Engineer: The target is a DUF2746 domain-containing protein from an Actinomycetes bacterium, possibly just one domain of it.

Target sequence: MLFLAASAIGDYLAGFAAFGTMLVLAFQAVRSWRKGPTDVALTEAQTANEREAWWKGRMDDMRTSLSEAQADADRANARVDQVVGQIDSLRAAKDEMELDFRTRLRAAEERAEALVGRVMRLEDQVRQLGKVPVA

Starting minibinder: SNIWKFSHDVLNELGDLFDELVGAGASPDDIVRGLTQHLVKKAKQGLAMVNAQIKKSPGALAKQLRKVAKDIKKTIAAMEEELANS

Predicted structure:
Amino acid sequence: MLFLAASAIGDYLAGFAAFGTMLVLAFQAVRSWRKGPTDVALTEAQTANEREAWWKGRMDDMRTSLSEAQADADRANARVDQVVGQIDSLRAAKDEMELDFRTRLRAAEERAEALVGRVMRLEDQVRQLGKVPVA
Amino acid sequence: SNIWKFSHDVLNELGDLFDELVGAGASPDDIVRGLTQHLVKKAKQGLAMVNAQIKKSPGALAKQLRKVAKDIKKTIAAMEEELANS
């Protein structure tokens, strides 16, 4: 149960963080595409073939930029997944230490109770000896 | 999971919209405007998904998700400012 809950937490946080990164990178790619090389080459293109080649190049540039944005978003997600895994490992280690401490504490309490019982019995024995006259 | 598919779909939609605008003979300025408008629309949908997840989340996760939501809102504002100036 705990492991499934931790995994679900990681998926939500990782996915939404990656989405946010994707938005920023996609917006930057779109802006950079507009602010790329000037339209001088298109203005100087005199034939339909030259204009088509220019547009194909611009389409390829945009597709490359969007592909890079996706790759960066995927890398951000992988880093978050790694951190979630580290958190899960730390939680498991903490739980193990707490159980060990609780076990040792219980054992110490049991020993203390046994010692108190022994002290009380010894005190009774001394009391009884104090009641016996010493010549 | 749903946000992973949504993110992938947004990028595919941008590619398809780009091809459609080029094929329609849109100017570079109109292409940028159209792509940015699509991003704003999808960013708002993604923000709604984050907000829905915040409502379902324990306090610590909700706090981290609110930071993500704040960043998404900031990006939406930047895109809307770009559109207003174009």
């Amino acid at each position: 149960m705990l492991f499934l809950a931790a995994s679900a937490i990681g998926d939500y946080l990782a996915g939404f963080a990656a989405f946010g990164t994707m938005l920023v990178l996609a917006f930057q790619a779109v802006r950079s595409w507009r602010k790329g090389p000037t339209d001088v080459a298109l203005t100087e293109a005199q034939t339909a073939n030259e204009r088509e080649a220019w547009w194909k190049g611009r389409m390829d540039d945009m597709r490359t930029s969007l592909s890079e944005a996706q790759a960066d978003a995927d890398r951000a997600n992988a880093r978050v997944d790694q951190v979630v895994g580290q958190i899960d490992s730390l939680r498991a280690a903490k739980d193990e230490m707490e159980l060990d401490f609780r076990t040792r504490l219980r054992a110490a309490e049991e020993r203390a109770e046994a010692l108190v019982g022994r002290v009380m019995r010894l005190e009774d024995q001394v009391r009884q000896l104090g009641k016996v006259p010493v010549a | 999971s749903n946000i992973w598919k949504f993110s992938h779909d947004v990028l595919n939609e941008l590619g398809d919209l780009f091809d459609e605008l080029v094929g329609a003979g849109a100017s570079p300025d109109d292409i940028v405007r159209g792509l940015t408008q699509h991003l704003v629309k999808k960013a708002k949908q993604g923000l709604a998904m984050v907000n829905a997840q915040i409502k379902k989340s324990p306090g610590a996760l909700a706090k981290q998700l609110r930071k993500v939501a704040k960043d998404i809102k900031k990006t939406i504002a930047a895109m809307e400012e770009e559109l207003a100036n174009s």

Analyst: Every structure and binding outcome here is computed, not measured.

Engineer: Binder Val32, in helix 2, rests against the target's Val30, Trp33 and Arg34. Does Val32Ala improve or spoil binding?

Analyst: Neither, by prediction. Alanine keeps only Arg34, while binder Glu82 gains a salt bridge to that arginine, which may offset the lost packing. The starting design remains the current lead.

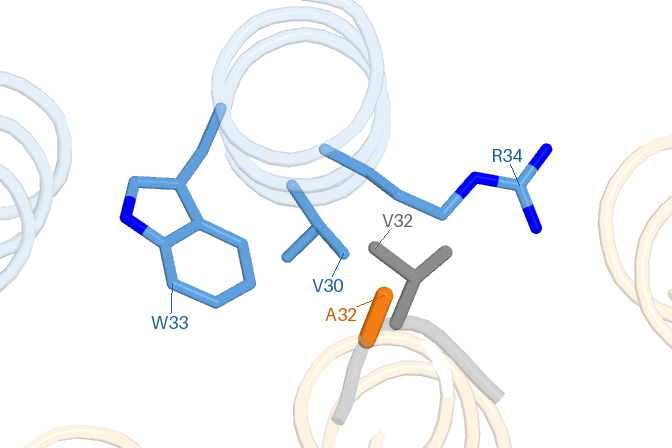
Val32Ala beside target Val30, Trp33 and Arg34, with the old side chain gray, the new one orange and target residues blue. Here and below, any dashes link polar atoms that lie close in one sampled model; the text goes by what most predictions agree on, which may be fewer bonds.

Engineer: Met79, in helix 3, lies against target Phe27. Can I order Met79Leu without losing binding?

Analyst: Yes, predicted binding holds steady. Leucine also meets Phe27, so either hydrophobic side chain seems to serve.

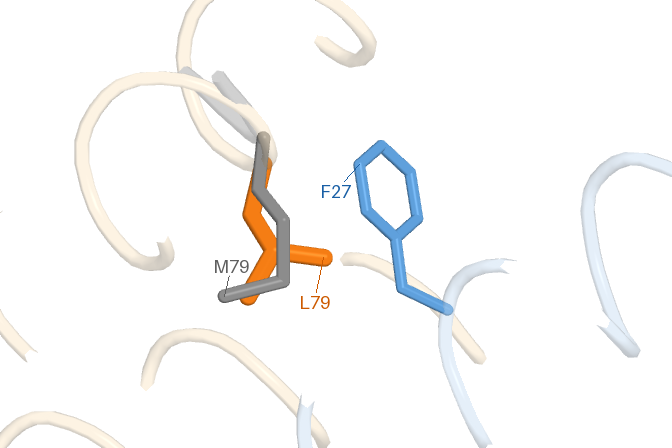
Met79Leu beside target Phe27.

Engineer: Ile3, in helix 1, touches target Gly15, Phe16 and Phe19. Is Ile3Tyr worth synthesizing for tighter binding?

Analyst: Probably not; predicted binding looks unchanged. Tyrosine keeps Gly15 and Phe16 and trades Phe19 for Tyr12, apparently an even exchange.

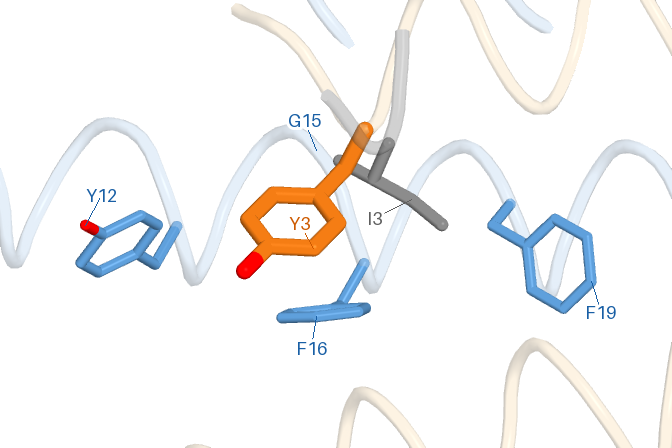
Ile3Tyr with target Tyr12, Gly15, Phe16 and Phe19.

Engineer: Next door, Trp4 contacts target Gly15, Ala18 and Asn77. Does Trp4His help or hurt?

Analyst: It is predicted to do neither. Histidine leaves those partners and hydrogen-bonds to target Gln70. Contacts rearrange along helix 1, with binder His8 reaching target Leu66, so gains may balance losses.

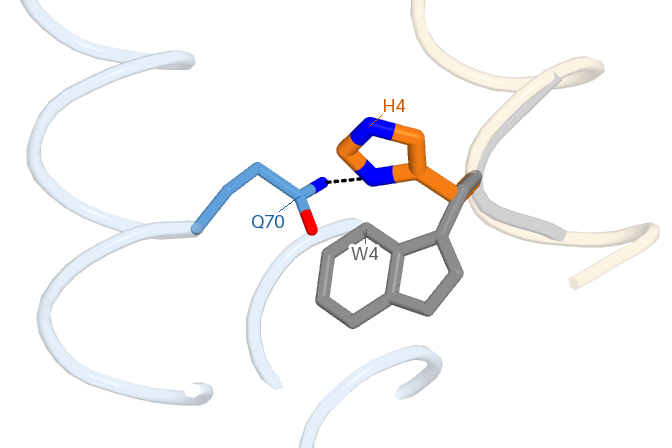
Trp4His near target Gln70, with the old binder laid onto the new pose.

Engineer: Is Trp4Phe, at that same site, safe to order?

Analyst: Yes, modelled binding holds. The smaller ring keeps target Gly15 and Asn77 but loses Ala18, a contact that appears dispensable.

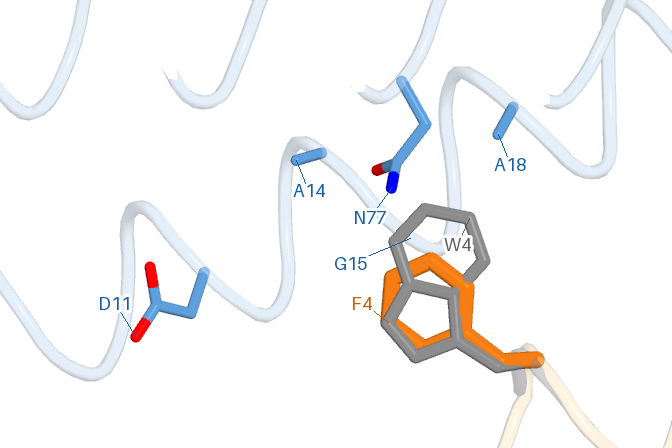
Trp4Phe with target Asp11, Ala14, Gly15, Ala18 and Asn77.

Engineer: Would Trp4Gln, which removes the ring altogether, be worth making?

Analyst: Probably not, as computed binding stays level. Glutamine lies against target Gln70, and helix 1 rearranges much as with histidine. This pose seems not to depend on an aromatic here, so the current lead keeps its tryptophan.

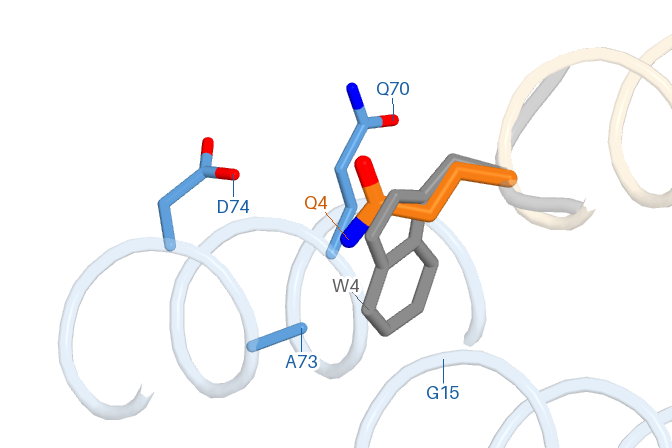
Trp4Gln with target Gly15, Gln70, Ala73 and Asp74, the old binder laid onto the new pose.

Engineer: Leu65, in helix 3, nestles against target Leu13 and Phe16. Does Leu65Val improve or spoil binding?

Analyst: Neither, in the prediction. The shorter valine only grazes both, suggesting that close packing from this position is not essential.

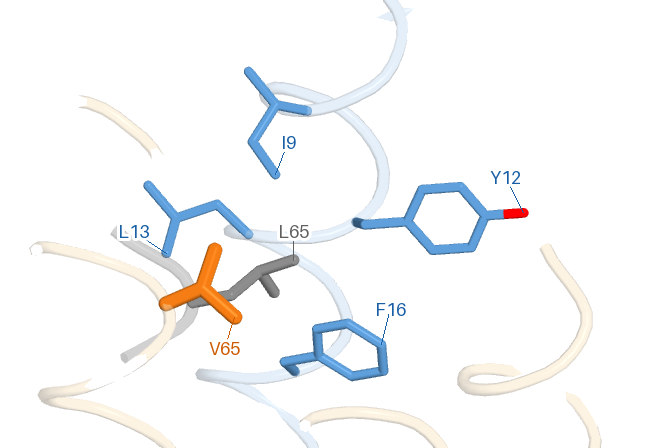
Leu65Val with target Ile9, Tyr12, Leu13 and Phe16.

Engineer: Thr75, further along that helix, meets target Leu23 and Val24. Can I order Thr75Val without worry?

Analyst: Yes, binding is expected to hold. Valine keeps Leu23 and loses Val24. A methyl in place of a hydroxyl should suit this greasy surface, but it brings no added contact.

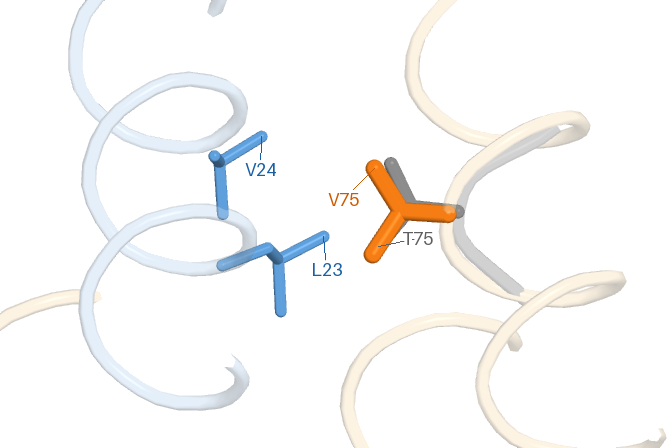
Thr75Val beside target Leu23 and Val24.

Engineer: Asp29, in helix 2, forms a salt bridge with target Arg34. Is Asp29Asn worth synthesizing?

Analyst: Probably not; predicted binding is much the same. Neutral asparagine loses the bridge and hardly reaches Arg34. Exposed charge pairs often contribute little because water competes for them, which may apply here.

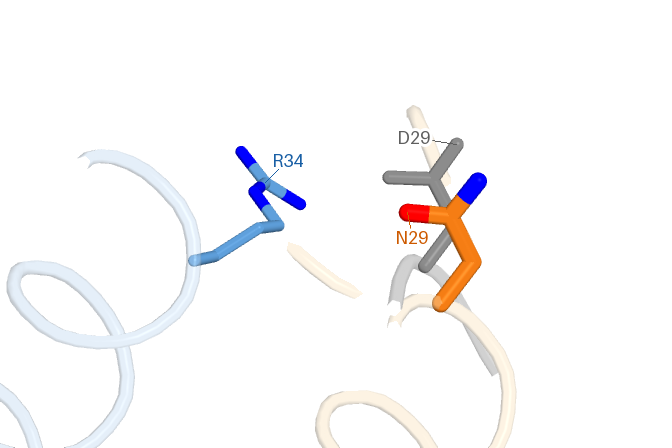
Asp29Asn beside target Arg34.

Engineer: Back to Leu65 and its target partners, Leu13 and Phe16. Does Leu65Thr help or hurt?

Analyst: It seems to do neither in the model. Threonine keeps Phe16 alone. As with valine, a smaller side chain is tolerated, perhaps because binder Gln64 and Val68 cover the same patch.

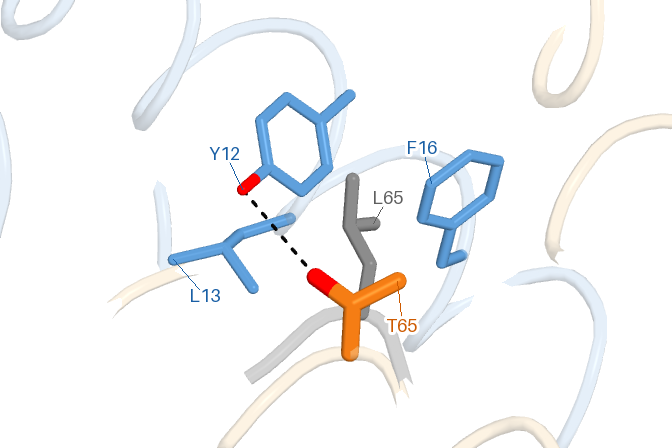
Leu65Thr with target Tyr12, Leu13 and Phe16.

Engineer: Ile72, in helix 3, sits against target Phe19 and Leu23. Can I order Ile72Tyr without losing binding?

Analyst: Yes, it is predicted to hold. Tyrosine contacts target Phe16, Phe19 and Gly20 and hydrogen-bonds to the Phe16 backbone. However, it gives up Leu23, and binder Thr75 loses Leu23 and Val24, which may cancel the gain.

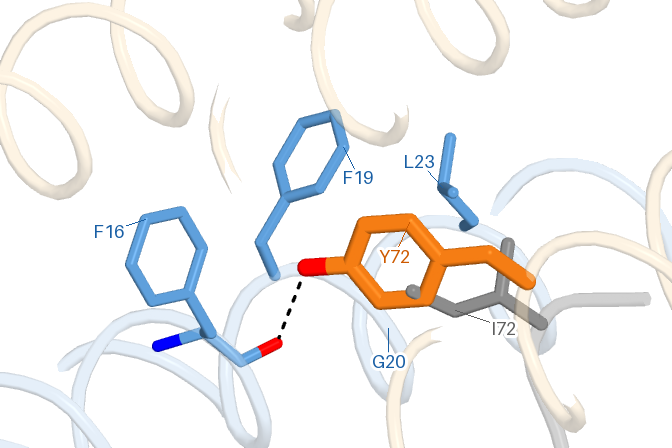
Ile72Tyr with target Phe16, Phe19, Gly20 and Leu23.

Engineer: Ala43, in helix 2, touches target Leu23. Is Ala43Gly worth making for tighter binding?

Analyst: Probably not; modelled binding is about equal. Glycine only brushes target Phe19 and Leu23. Binder Leu39 and Met79 pick up Leu23 as Ile72 lets go, so neighbours may be compensating.

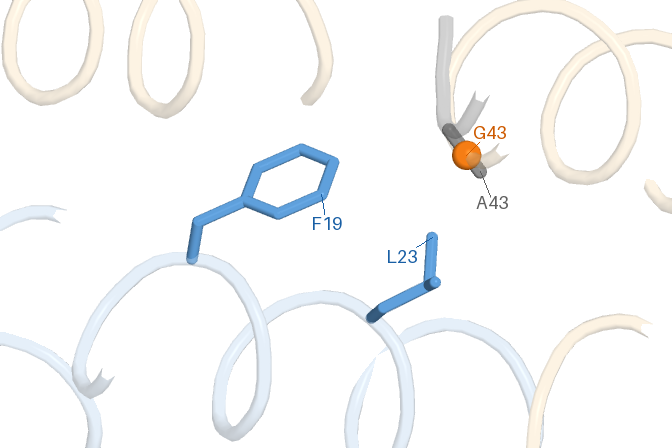
Ala43Gly near target Phe19 and Leu23.

Engineer: Does Ile3Lys, at the site touching target Gly15, Phe16 and Phe19, improve or spoil binding?

Analyst: Neither, as computed. Lysine leaves that patch to lie against target Asp11, without a salt bridge. Together with the tyrosine variant, this suggests a permissive position.

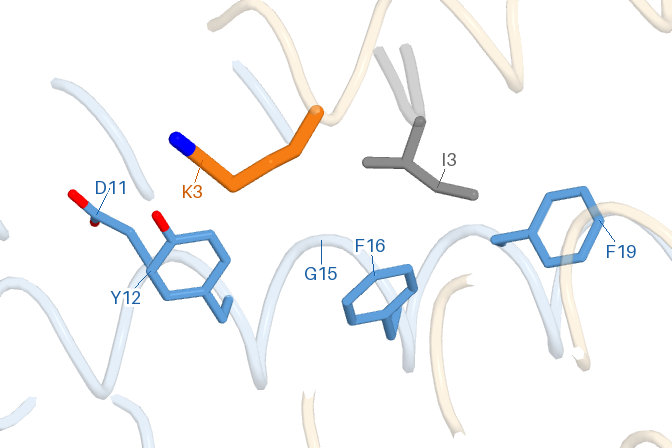
Ile3Lys with target Asp11, Tyr12, Gly15, Phe16 and Phe19.

Engineer: Leu11, in helix 1, contacts target Met22 and Gln70. Is Leu11Ser safe to order?

Analyst: Yes, binding is expected to stay level. Serine loses Met22 and only skims target Leu66 and Gln70. Binder Ser7 gains target Phe19, but the contacts don't really explain why losing a leucine costs so little.

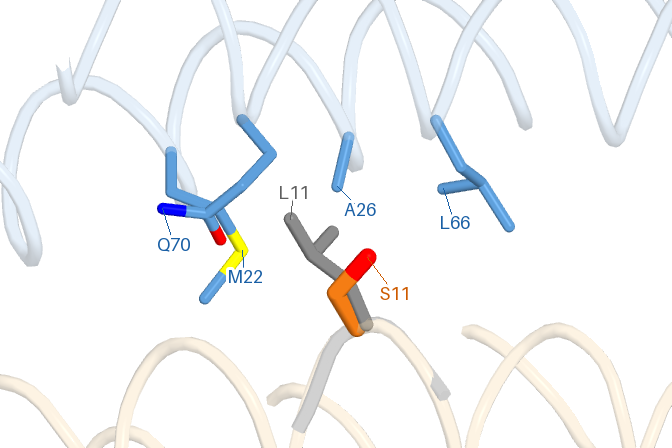
Leu11Ser with target Met22, Ala26, Leu66 and Gln70.

Engineer: Ser7 itself, in the current lead, sits just within reach of target Phe19, Met22 and Gln70. Is Ser7Leu worth synthesizing?

Analyst: Probably not; predicted binding looks unchanged. Leucine settles against target Ala18, Phe19 and Met22, a good chemical match. Binder Leu61 loses target Ile9, though, possibly offsetting it. None of the swaps so far is carried forward.

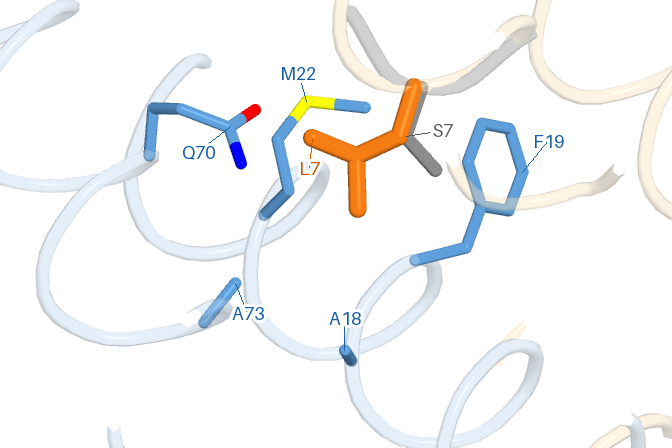
Ser7Leu with target Ala18, Phe19, Met22, Gln70 and Ala73.

Engineer: Val50, in helix 2, leans on target Phe16. Does Val50Leu improve or spoil binding?

Analyst: It is predicted to improve it, and this variant becomes the current lead. Leucine still meets only Phe16, and the contact changes are in helix 1. Binder Trp4 moves from target Asn77 to Gln70 and Ala73, and binder His8 gains target Leu66 as Leu14 leaves it.

Leucine's longer reach and greater preference for helices may seat the bundle better. That is uncertain, since Trp4His and Trp4Gln shift some of the same contacts with no predicted benefit.

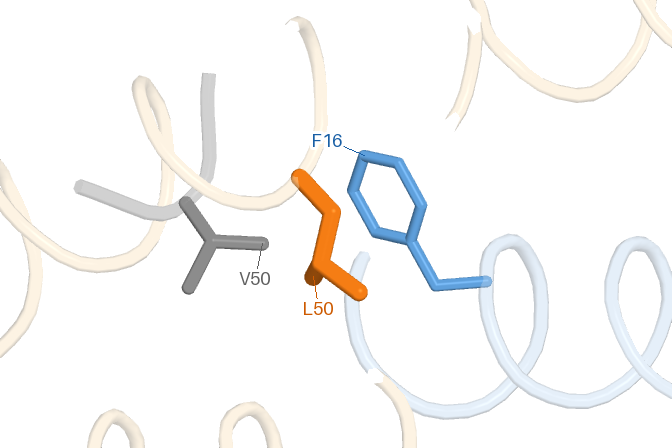
Val50Leu beside target Phe16.

Engineer: In that current lead, Phe18 of helix 1 lies against target Trp33, Glu52 and Trp55. Can I order Phe18Tyr without losing binding?

Analyst: Yes, binding is predicted to improve, so the current lead now carries both swaps. Tyrosine keeps those contacts and adds hydrogen bonds to Trp33 and Glu52. Binder Trp4 also gains one to target Asp11.

A tyrosine hydroxyl can accept a hydrogen bond from an indole NH and donate one to a carboxylate. The gain plausibly comes from satisfying those polar groups while preserving the ring's packing.

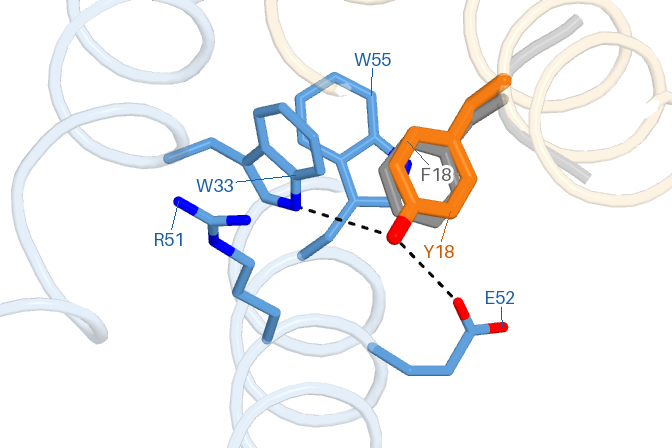
Phe18Tyr with target Trp33, Arg51, Glu52 and Trp55.

Engineer: Leu35, in helix 2, now touches target Val30 and Trp55. Is Leu35Met worth making?

Analyst: Probably not; computed binding matches the current lead. Methionine reaches the same partners, so its flexibility seems to add nothing, and leucine stays.

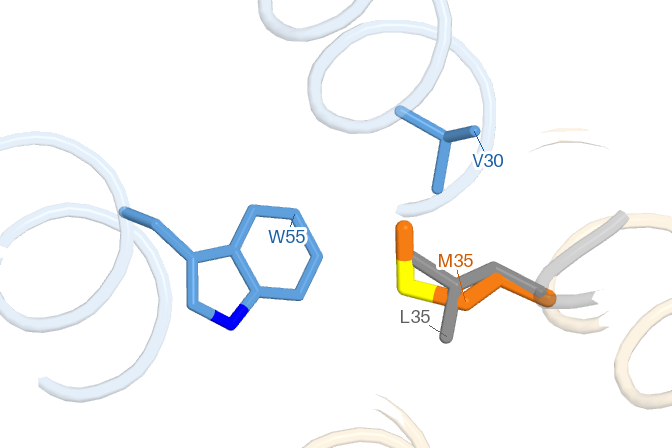
Leu35Met beside target Val30 and Trp55.

Engineer: Ala78, in helix 3, only grazes target Phe27. Does Ala78Ile help or hurt?

Analyst: Neither, by prediction, so alanine stays. Isoleucine makes firm contact with Phe27, as do binder Thr36 and Leu39. Meanwhile binder Tyr18 loses its hydrogen bond to target Glu52, which may cancel the extra packing.

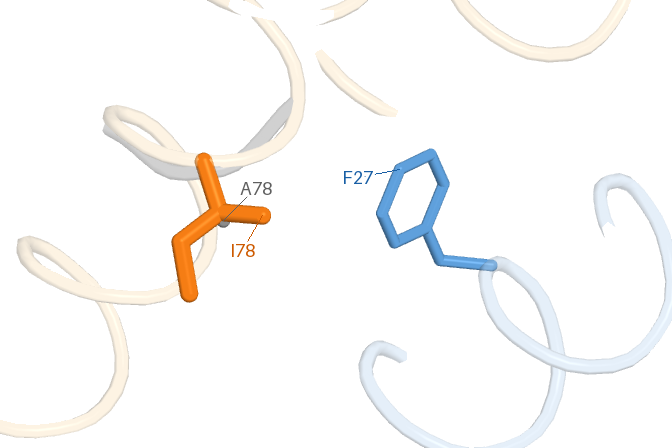
Ala78Ile beside target Phe27.

Engineer: Which design is best overall?

Analyst: The one carrying Val50Leu and Phe18Tyr. It is predicted to bind far better than the start, with a confidently modelled interface.

Final sequence: SNIWKFSHDVLNELGDLYDELVGAGASPDDIVRGLTQHLVKKAKQGLAMLNAQIKKSPGALAKQLRKVAKDIKKTIAAMEEELANS

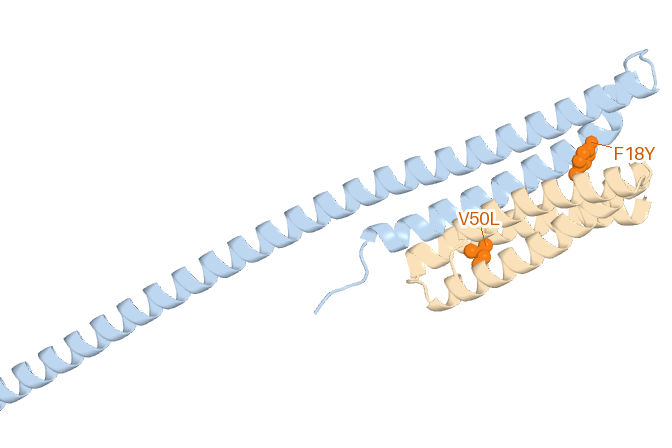
The whole final complex, with the target pale blue, the binder pale orange and side chains that differ from the start as orange spheres.

Engineer: What does this target want from a binder?

Analyst: The predictions favor broad hydrophobic coverage of its helices, with well-placed polar groups. The clearest preferences are leucine at binder position 50, against target Phe16, and tyrosine at 18, where the ring meets target Trp33 and Trp55 and the hydroxyl pairs with Trp33 and Glu52.

Around these, binder Met49, Leu65 and Val68 share target Phe16, Phe6 and Ile72 cover Phe19, and Met79 covers Phe27. Binder Val32 and Leu35 meet target Val30. In helix 1, Trp4 and Leu11 contact target Leu66, and His8 and Asn12 hydrogen-bond to target Gln70 and Arg63, respectively. Several of these positions are never varied, so their roles rest on modelled contacts alone.

Positions 3, 4, 11, 29 and 65 tolerate quite different side chains, although only singly and in the starting pose. No swap is predicted to be clearly harmful, so the cautions are modest. Avoid reverting positions 18 and 50, and don't count on bulk for its own sake: larger side chains at 7, 72 and 78 gain local contacts while others slip away, leaving predicted binding about where it was.